The target was a TatD-related deoxyribonuclease from Atopobiaceae.

Target sequence: MSKKKHHLPAEEVEALSFSDGQLFHDIYGTPRSAPRVLAPVADTHGHLGSLHEHNAAESLARAAAAGVRMLIAPVDIAAEFPRKWADITTFKGWFESTLSEARQALIKLAAADLCVSCDLPAEYLFEHTYFMVGAHPYSAPDYNQEAEQRLFELLEHPLCVGVGEIGLDFGPYCEVSEEVQRKVFERQLSIAHEYNQRVELHLRDGADDTHAHDLALEILNRMGVPKAGCDLHCYTDGPEVMKPFADLGCFVAFGGAATFKRSDDIRAAMISCPEAQLLSETDFPYMAPEPLRGGECTPAMVVHTVERLAELRWQQLDIPKEKTYTILWENAQHFVGLA

Starting binder sequence: SSRREQMILEELKELLKKLKDSKHDSEDREEAREEAEEAYEKALDKDADPSDVLKLARKLISILEDDFDDDDDDGDDILDSLADLVDAFLRFRR

A model of the two together, with the target as the first chain:
Amino acid sequence: MSKKKHHLPAEEVEALSFSDGQLFHDIYGTPRSAPRVLAPVADTHGHLGSLHEHNAAESLARAAAAGVRMLIAPVDIAAEFPRKWADITTFKGWFESTLSEARQALIKLAAADLCVSCDLPAEYLFEHTYFMVGAHPYSAPDYNQEAEQRLFELLEHPLCVGVGEIGLDFGPYCEVSEEVQRKVFERQLSIAHEYNQRVELHLRDGADDTHAHDLALEILNRMGVPKAGCDLHCYTDGPEVMKPFADLGCFVAFGGAATFKRSDDIRAAMISCPEAQLLSETDFPYMAPEPLRGGECTPAMVVHTVERLAELRWQQLDIPKEKTYTILWENAQHFVGLA
Amino acid sequence: SSRREQMILEELKELLKKLKDSKHDSEDREEAREEAEEAYEKALDKDADPSDVLKLARKLISILEDDFDDDDDDGDDILDSLADLVDAFLRFRR
């Protein structure tokens, strides 16, 4: 049944199998060691409602077992309603049910001795799984009065920590006009200012282009950076594109792409980022970090990204790995207003 | 399907074409190519399941990884492009 050679993934191996007592398997079914986390780990951006091969509750439980203690899950109030959730009551019910089921799944993982050592108890994650609300640039044409009403209502939820994922995408796969994207981005940014909400930004350009970043900088300089905070989620460009945002005080979040062999520019940006502005994330289900690349990303996998970031700072700046783990955790707490 | 999905499927088709042009296939690699072609034909249907696209991407990555040495930068660039392409597809189907 399984292929004899390594050129085919083992289809019988589940993506999050615990059958062999291991938290991680690569696309070939080979177990990969869980990093020894040196502080609590945050995933500041992951699409909890968008997993295709994994259950959301089980994935949260595995994340808790792996050392994750915070998640921020964006919810697209234009694209995901009514298609994924009929209304905000349905979404809230799903969110609460997912957390309840994750607590039950964690009990089984703990009984199987799969939880790594961490200064905060694994259950901490389920009290610190937050969401953000916004219309992504892809869904900007669907941002109407009903979507905005959902945004306002969900902003009042105690687990809602801001407006996001919002921004601009001029990459090759986005078909939404610049004018529509800008209008909806500016509207949501103005709401964040009015309600003193932090934001998470999506900024993407095509090859050799910086127009989305240049336009976002113009808008932030004109309208202001929200006082509650601003995060460049899943940053994938070089240090030169990053620098003006860092100078404005934006957090910069690094995901699995920072672990890829090709990503020298992303790593250079991470090294040059002000220490107090670094964040870690997955952007799951996308961009699984090495050595798990090619599979569906899950929130547990952020620990591989953080280990790589800590290793990079140790190798290039002579900063102990524990310091980098601690800074990433403290910065995430500051971003969501816990510290 | 949307035009974005058509662009993505065309790029997957081009990767499958590169597999057909491989000169040094083993019997296992030939079987993997046939399975990847079958999965591509399923993904070409207008209601492709995202998990089927992920399976296709994993098969293509595995085959292409076997065609290149660890030091072969061309192979790494192709695998990176494929992973990015699958990520883009899944974003539009979420």
């Amino acid at each position: 049944m399984s292929k004899k050679k390594h050129h085919l993934p083992a289809e019988e191996v589940e993506a999050l199998s615990f059958s062999d007592g291991q938290l991680f398997h690569d696309i070939y079914g080979t177990p990969r060691s869980a990093p020894r986390v040196l502080a609590p780990v945050a995933d500041t951006h992951g699409h909890l409602g968008s997993l295709h091969e994994h259950n959301a509750a089980e994935s949260l439980a595995r994340a808790a077992a792996a050392g994750v203690r915070m998640l921020i899950a964006p919810v697209d109030i234009a694209a995901e309603f009514p298609r994924k959730w009929a209304d905000i009551t349905t979404f809230k019910g799903w969110f609460e049910s997912t957390l309840s089921e994750a607590r039950q799944a964690l009990i089984k993982l703990a009984a199987a001795d799969l939880c790594v050592s961490c200064d905060l108890p694994a259950e901490y994650l389920f009290e610190h799984t937050y969401f953000m609300v916004g219309a992504h640039p892809y869904s900007a044409p669907d941002y109407n009065q009903e979507a905005e009403q959902r945004l306002f209502e969900l902003l009042e939820h105690p687990l809602c920590v801001g407006v996001g994922e919002i921004g601009l995408d001029f990459g090759p796969y986005c078909e939404v006009s610049e004018e529509v994207q800008r209008k909806v981005f500016e509207r949501q940014l103005s709401i964040a200012h009015e309600y003193n909400q932090r934001v998470e930004l999506h900024l993407r350009d095509g090859a050799d282009d910086t127009h989305a970043h240049d336009l976002a900088l113009e808008i932030l300089n004109r309208m202001g950076v929200p006082k509650a905070g601003c995060d460049l989620h899943c940053y994938t460009d070089g240090p030169e594109v990053m620098k003006p945002f860092a100078d404005l005080g934006c957090f910069v979040a690094f995901g699995g792409a920072a672990t890829f062999k090709r990503s020298d520019d992303i790593r250079a940006a991470m090294i040059s980022c002000p220490e107090a502005q670094l964040l870690s994330e997955t952007d799951f289900p996308y961009m699984a970090p090495e050595p798990l690349r090619g599979g569906e990303c899950t929130p547990a996998m952020v620990v591989h990204t953080v280990e790589r970031l800590a290793e990079l700072r140790w190798q290039q700046l002579d900063i102990p790995k524990e310091k980098t783990y601690t800074i990433l955790w403290e910065n995430a707490q500051h971003f969501v207003g816990l510290a | 399907s949307s035009r974005r999905e058509q662009m993505i499927l065309e790029e997957l088709k081009e990767l499958l074409k590169k597999l057909k042009d491989s000169k040094h296939d083993s019997e296992d690699r030939e079987e993997a190519r046939e399975e990847a072609e079958e999965a591509y034909e399923k993904a070409l249907d207008k209601d492709a399941d995202p998990s089927d696209v992920l399976k296709l991407a994993r098969k293509l990555i595995s085959i292409l990884e076997d065609d290149f040495d660890d030091d072969d930068d061309d192979g790494d660039d192709i695998l990176d492009s494929l992973a990015d392409l699958v990520d883009a597809f899944l974003r539009f189907r979420r």

All structures and binding effects described here were computed, not measured.

## Leu54His

Binder Leu54, in helix 3, rested against target Glu53. According to the prediction, Leu54His bound worse than the current lead, which was still the starting design. The mutant had no reliable docked position, so a polar ring may have been a poor substitute for leucine's nonpolar surface.

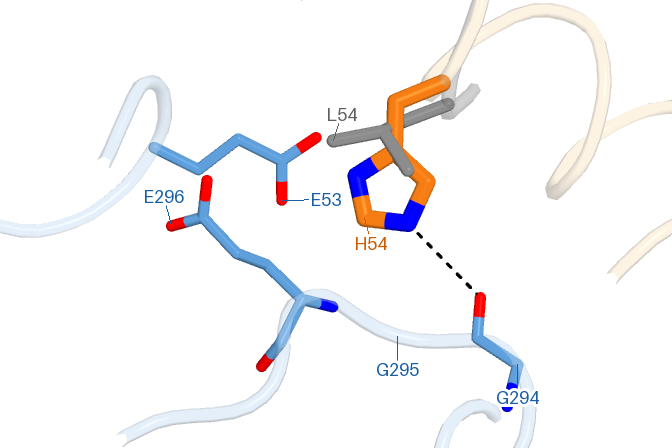
Leu54His near target Glu53 and Gly294 to Glu296, with the old side chain gray, the new one orange and target residues blue. Throughout, dashed lines are the polar contacts of just the one model drawn; only those that persist from model to model count as bonds in the text.

## Arg29Asn

Binder Arg29, in helix 2, had no lasting contact with the target. Arg29Asn was expected to bind more weakly than the current lead. Its placement became uncertain, which the contacts did not explain.

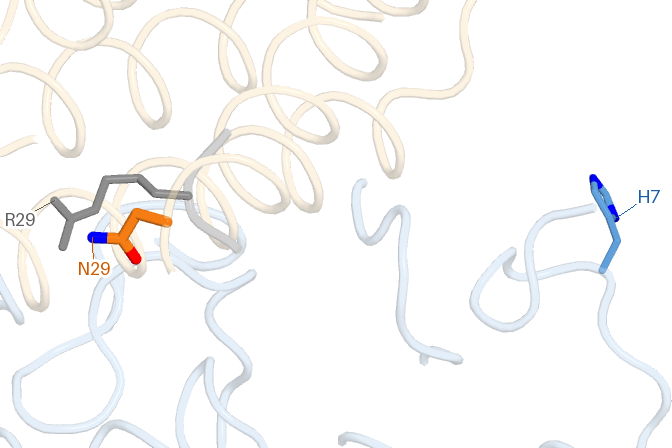
Arg29Asn with target His7.

## Arg58Tyr

Binder Arg58, in helix 3, lay against target Ile27 and formed a salt bridge with Glu53. For Arg58Tyr, expected binding was weaker than the current lead's. No dependable binding mode emerged, plausibly because tyrosine could not replace the charge pairing.

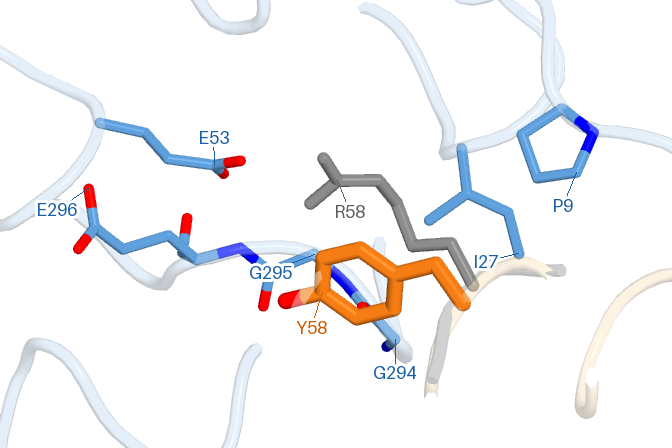
Arg58Tyr laid onto the earlier design's pose, near target Ile27, Glu53 and Glu296.

## Arg93Gln

Binder Arg93, in helix 4, only grazed target His52. The prediction had Arg93Gln binding worse than the current lead. The mutant could not be placed with confidence, a result that so faint a contact hardly accounted for.

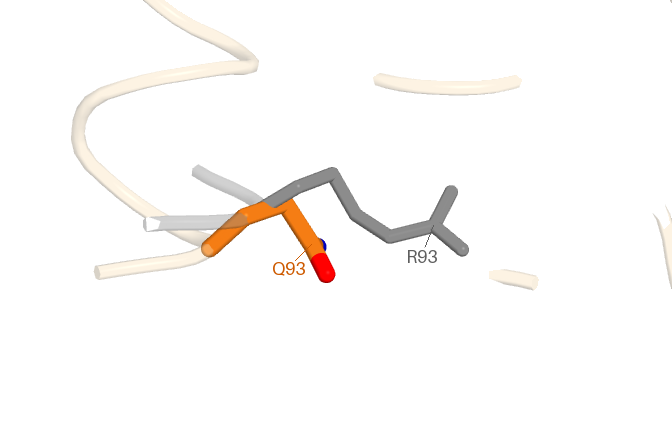
Arg93Gln, with no target residue close enough to be drawn.

## Asp73Trp

Binder Asp73, in helix 4, made no consistent target contact. Asp73Trp was expected to hold the target more weakly than the current lead did. Its docking was unresolved, and no lost contact offered a reason.

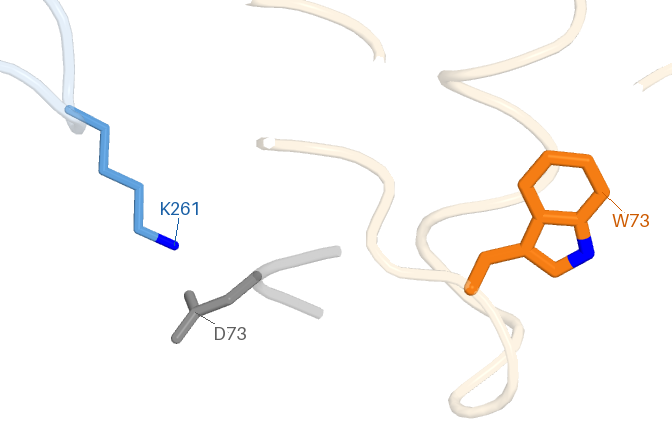
Asp73Trp laid onto the earlier design's pose, with target Lys261.

## Leu85Phe

Binder Leu85, also in helix 4, had no regular contact with the target. For Leu85Phe, predicted binding was far stronger, and this mutant became the current lead.

Phe85 made no steady contact either, but the binder shifted. Binder Arg3 gained a hydrogen bond to the target's Cys174 backbone, binder Lys55 paired with target Glu14, and binder Glu65 met target Lys4. Hydrogen bonds from binder Arg4 to target Glu175 and binder Glu65 to target Tyr28 were lost. The larger ring probably acted indirectly, perhaps by changing how the binder's helices fitted together.

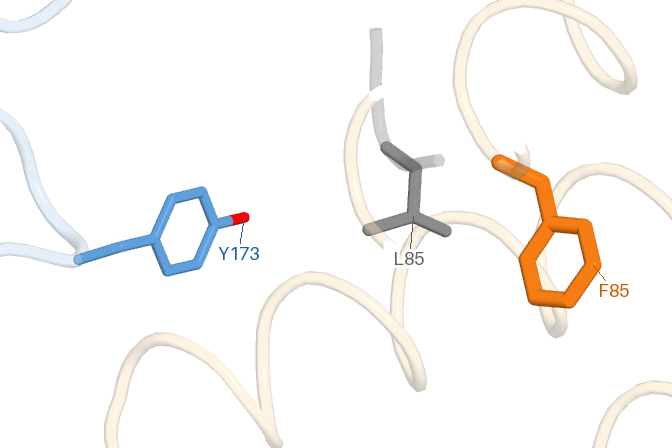
Leu85Phe with target Tyr173.

## Glu65Tyr

Binder Glu65, in helix 3, touched target Lys4 and hydrogen-bonded to His7. According to the prediction, Glu65Tyr bound better than the current lead, and it was carried forward.

Tyr65 settled against target Tyr28, which binder Phe68 no longer touched. Binder Leu79 reached target Ile27 and binder Ser1 hydrogen-bonded to target Glu175, while the Lys55 salt bridge disappeared. An aromatic ring likely suited the largely nonpolar Ile27 and Tyr28 patch better than a carboxylate.

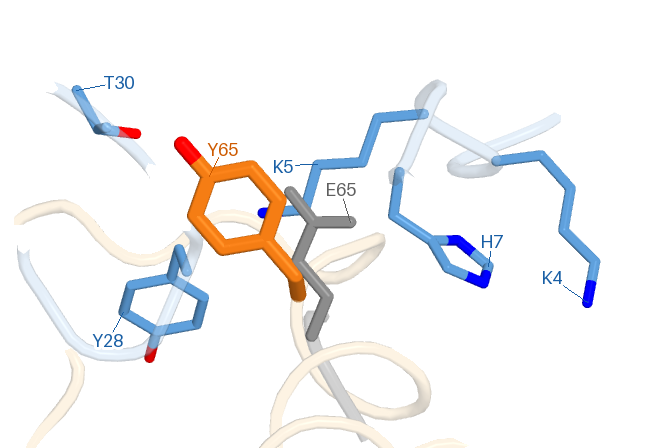
Glu65Tyr among target Lys4, His7 and Tyr28.

## Ala88Glu

Binder Ala88, in helix 4, had no persistent target contact in the current lead. Ala88Glu was expected to bind far more weakly.

Glu88 pressed against target Tyr173 and the binder moved. Binder Arg4 engaged target Tyr173 and Glu175, but binder Ser1 and Arg3 lost their hydrogen bonds to target Glu175 and Cys174. The longer, charged side chain may have crowded this loop and displaced helix 1.

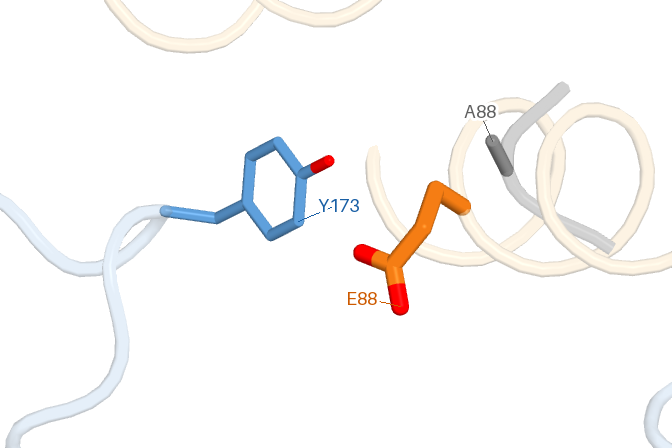
Ala88Glu beside target Tyr173.

## Asp80Glu

Binder Asp80, in helix 4, formed a salt bridge with target Arg293 but sat near the like charge of Glu290. For Asp80Glu, expected binding was stronger than the current lead's, and the mutation joined Phe85 and Tyr65.

Glu80 lay along target Arg262 and formed its salt bridge there instead, while binder Phe68 returned to target Tyr28. The extra methylene apparently let the acid reach a new partner and escape repulsion from Glu290.

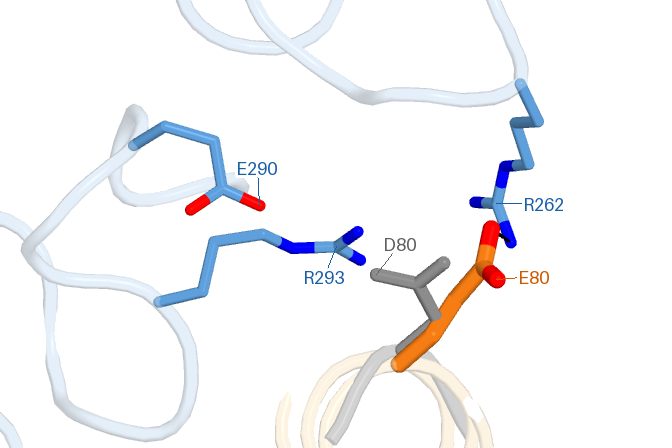
Asp80Glu with target Arg262, Glu290 and Arg293.

## Ala83Tyr

Binder Ala83, in helix 4, sat against target Arg293. The prediction had Ala83Tyr binding worse than the current lead.

Tyr83 touched target Arg293 and Gly294, and the binder shifted. Binder Arg3 gained a salt bridge with target Glu175 but lost its contact with Tyr173 and its hydrogen bonds to Cys174 and Glu175. The ring may have been too bulky for the existing fit.

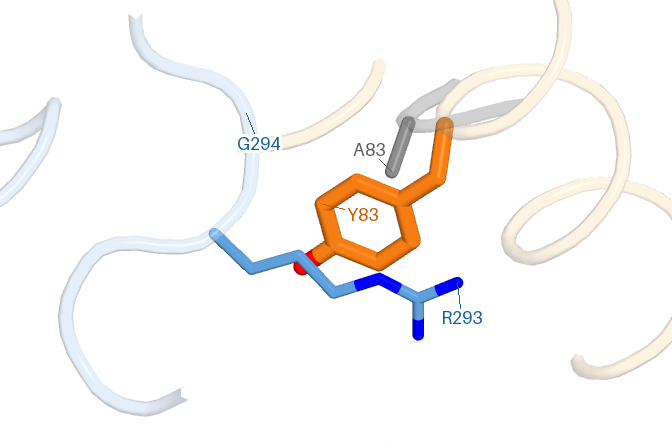
Ala83Tyr with target Arg293 and Gly294.

## Arg58Glu

Binder Arg58 still touched target Ile27 and paired with Glu53. Arg58Glu was expected to bind far more weakly than the current lead. No credible docked arrangement was found. Like tyrosine, glutamate removed the positive charge, and it probably also repelled Glu53.

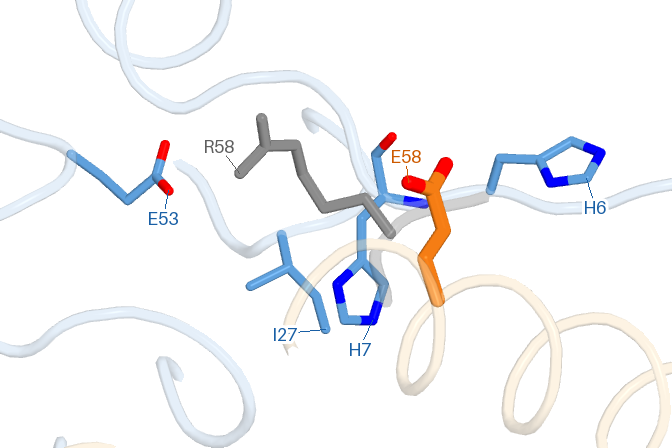
Arg58Glu near target Ile27 and Glu53.

## Ser62Asp

Binder Ser62, in helix 3, had no stable target contact in the current lead. For Ser62Asp, predicted binding was far weaker.

Asp62 touched and hydrogen-bonded to target His7, while binder Glu80 lost its packing against target Arg262. These changes did not clearly explain so large a drop, although stripping water from the new carboxylate may have been costly.

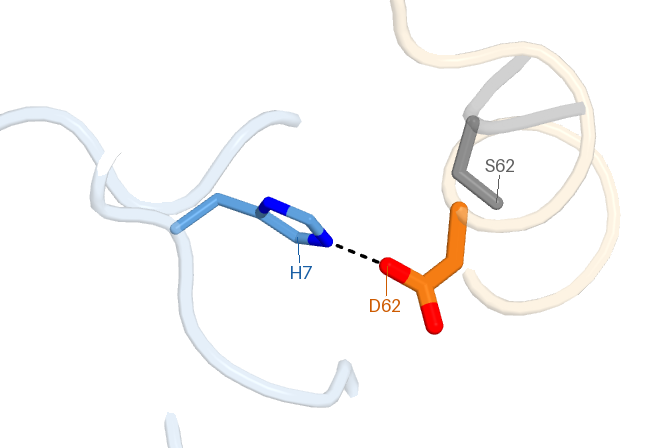
Ser62Asp beside target His7.

## Glu80Tyr

Binder Glu80 rested on target Arg262 and formed a salt bridge with it. According to the prediction, Glu80Tyr bound far worse than the current lead, and its position on the target was uncertain. Aspartate and glutamate had each found an arginine partner here, suggesting that this basic patch called for an acid.

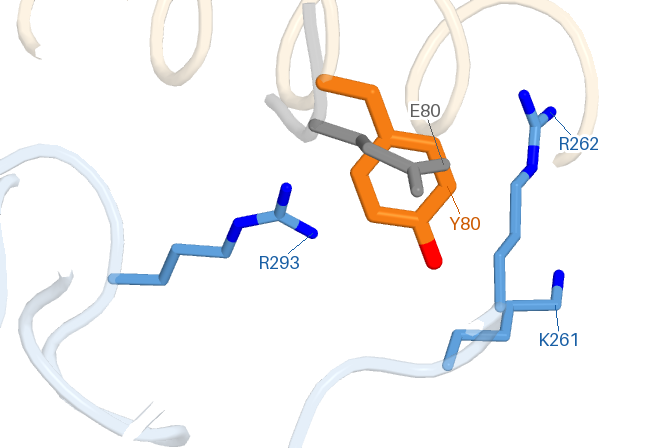
Glu80Tyr near target Lys261, Arg262 and Arg293.

## Leu90Arg

Binder Leu90, in helix 4, nestled against target Pro285 and Tyr286. Leu90Arg was expected to bind far more weakly than the current lead. The complex had no well-defined arrangement, probably because a long, charged side chain fitted poorly against these rings.

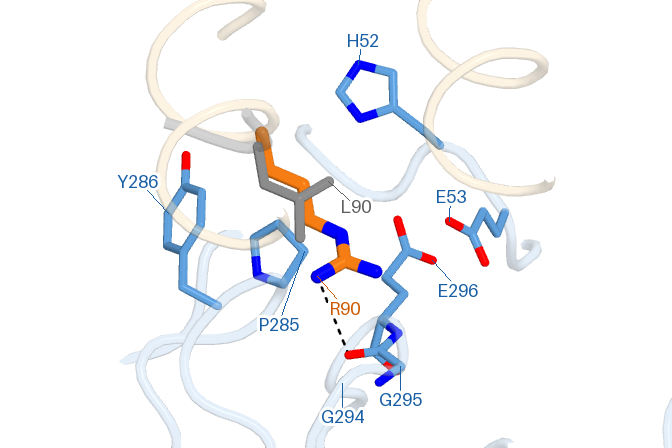
Leu90Arg near target His52, Pro285 and Tyr286.

## Arg3Phe

Binder Arg3, in helix 1, lay against target Tyr173 and Glu175. Its side chain hydrogen-bonded to the Cys174 backbone, and its own backbone to Glu175. For Arg3Phe, expected binding was far weaker than the current lead's.

Phe3 kept these contacts except the bond to Cys174, which its ring could not donate. That loss was a likely cause, though binder Glu80 also lost its packing against target Arg262.

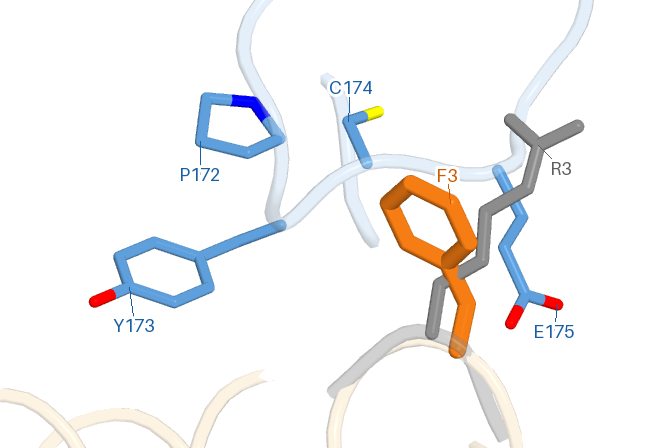
Arg3Phe with target Tyr173, Cys174 and Glu175.

## Final design

The best design carried Leu85Phe, Glu65Tyr and Asp80Glu. It was predicted to bind far better than the starting design, with a confidently modelled interface.

Final binder sequence: SSRREQMILEELKELLKKLKDSKHDSEDREEAREEAEEAYEKALDKDADPSDVLKLARKLISILYDDFDDDDDDGDDILESLADFVDAFLRFRR

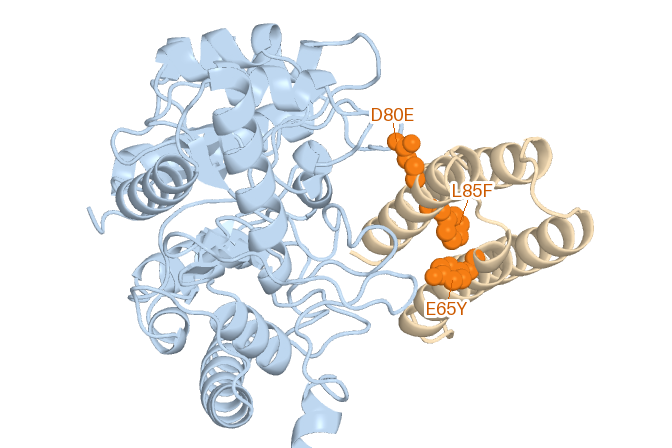
The final complex, with the target pale blue, the binder pale orange and side chains that differ from the start as orange spheres.

## What the target wants

The predictions favored a binder that matched charged and nonpolar patches across the target's loops. In helix 4, they favored an acid at position 80, preferably glutamate, facing target Arg262, and nonpolar Leu90 against target Pro285 and Tyr286. Further salt bridges, not tested by mutation, joined binder Asp76, Asp84, Arg91 and Arg94 to target Lys261, Arg262/Arg293, Asp283 and Glu165, respectively.

In helix 3, they favored leucine at 54, positively charged Arg58 opposite target Glu53, and aromatic Tyr65 against target Tyr28. In helix 1, they favored a hydrogen-bond donor, Arg3, for the target's Cys174 backbone. Phenylalanine was preferred at binder position 85 despite having no steady target contact.

The predictions argued against breaking the charge pairs at binder positions 58 and 80, putting a charge at 90, or replacing the small residues at 62, 83 and 88 with acidic or bulky ones, even when that added a contact. Positions with little or no target contact, such as 29, 73 and 93, could not be assumed free to change.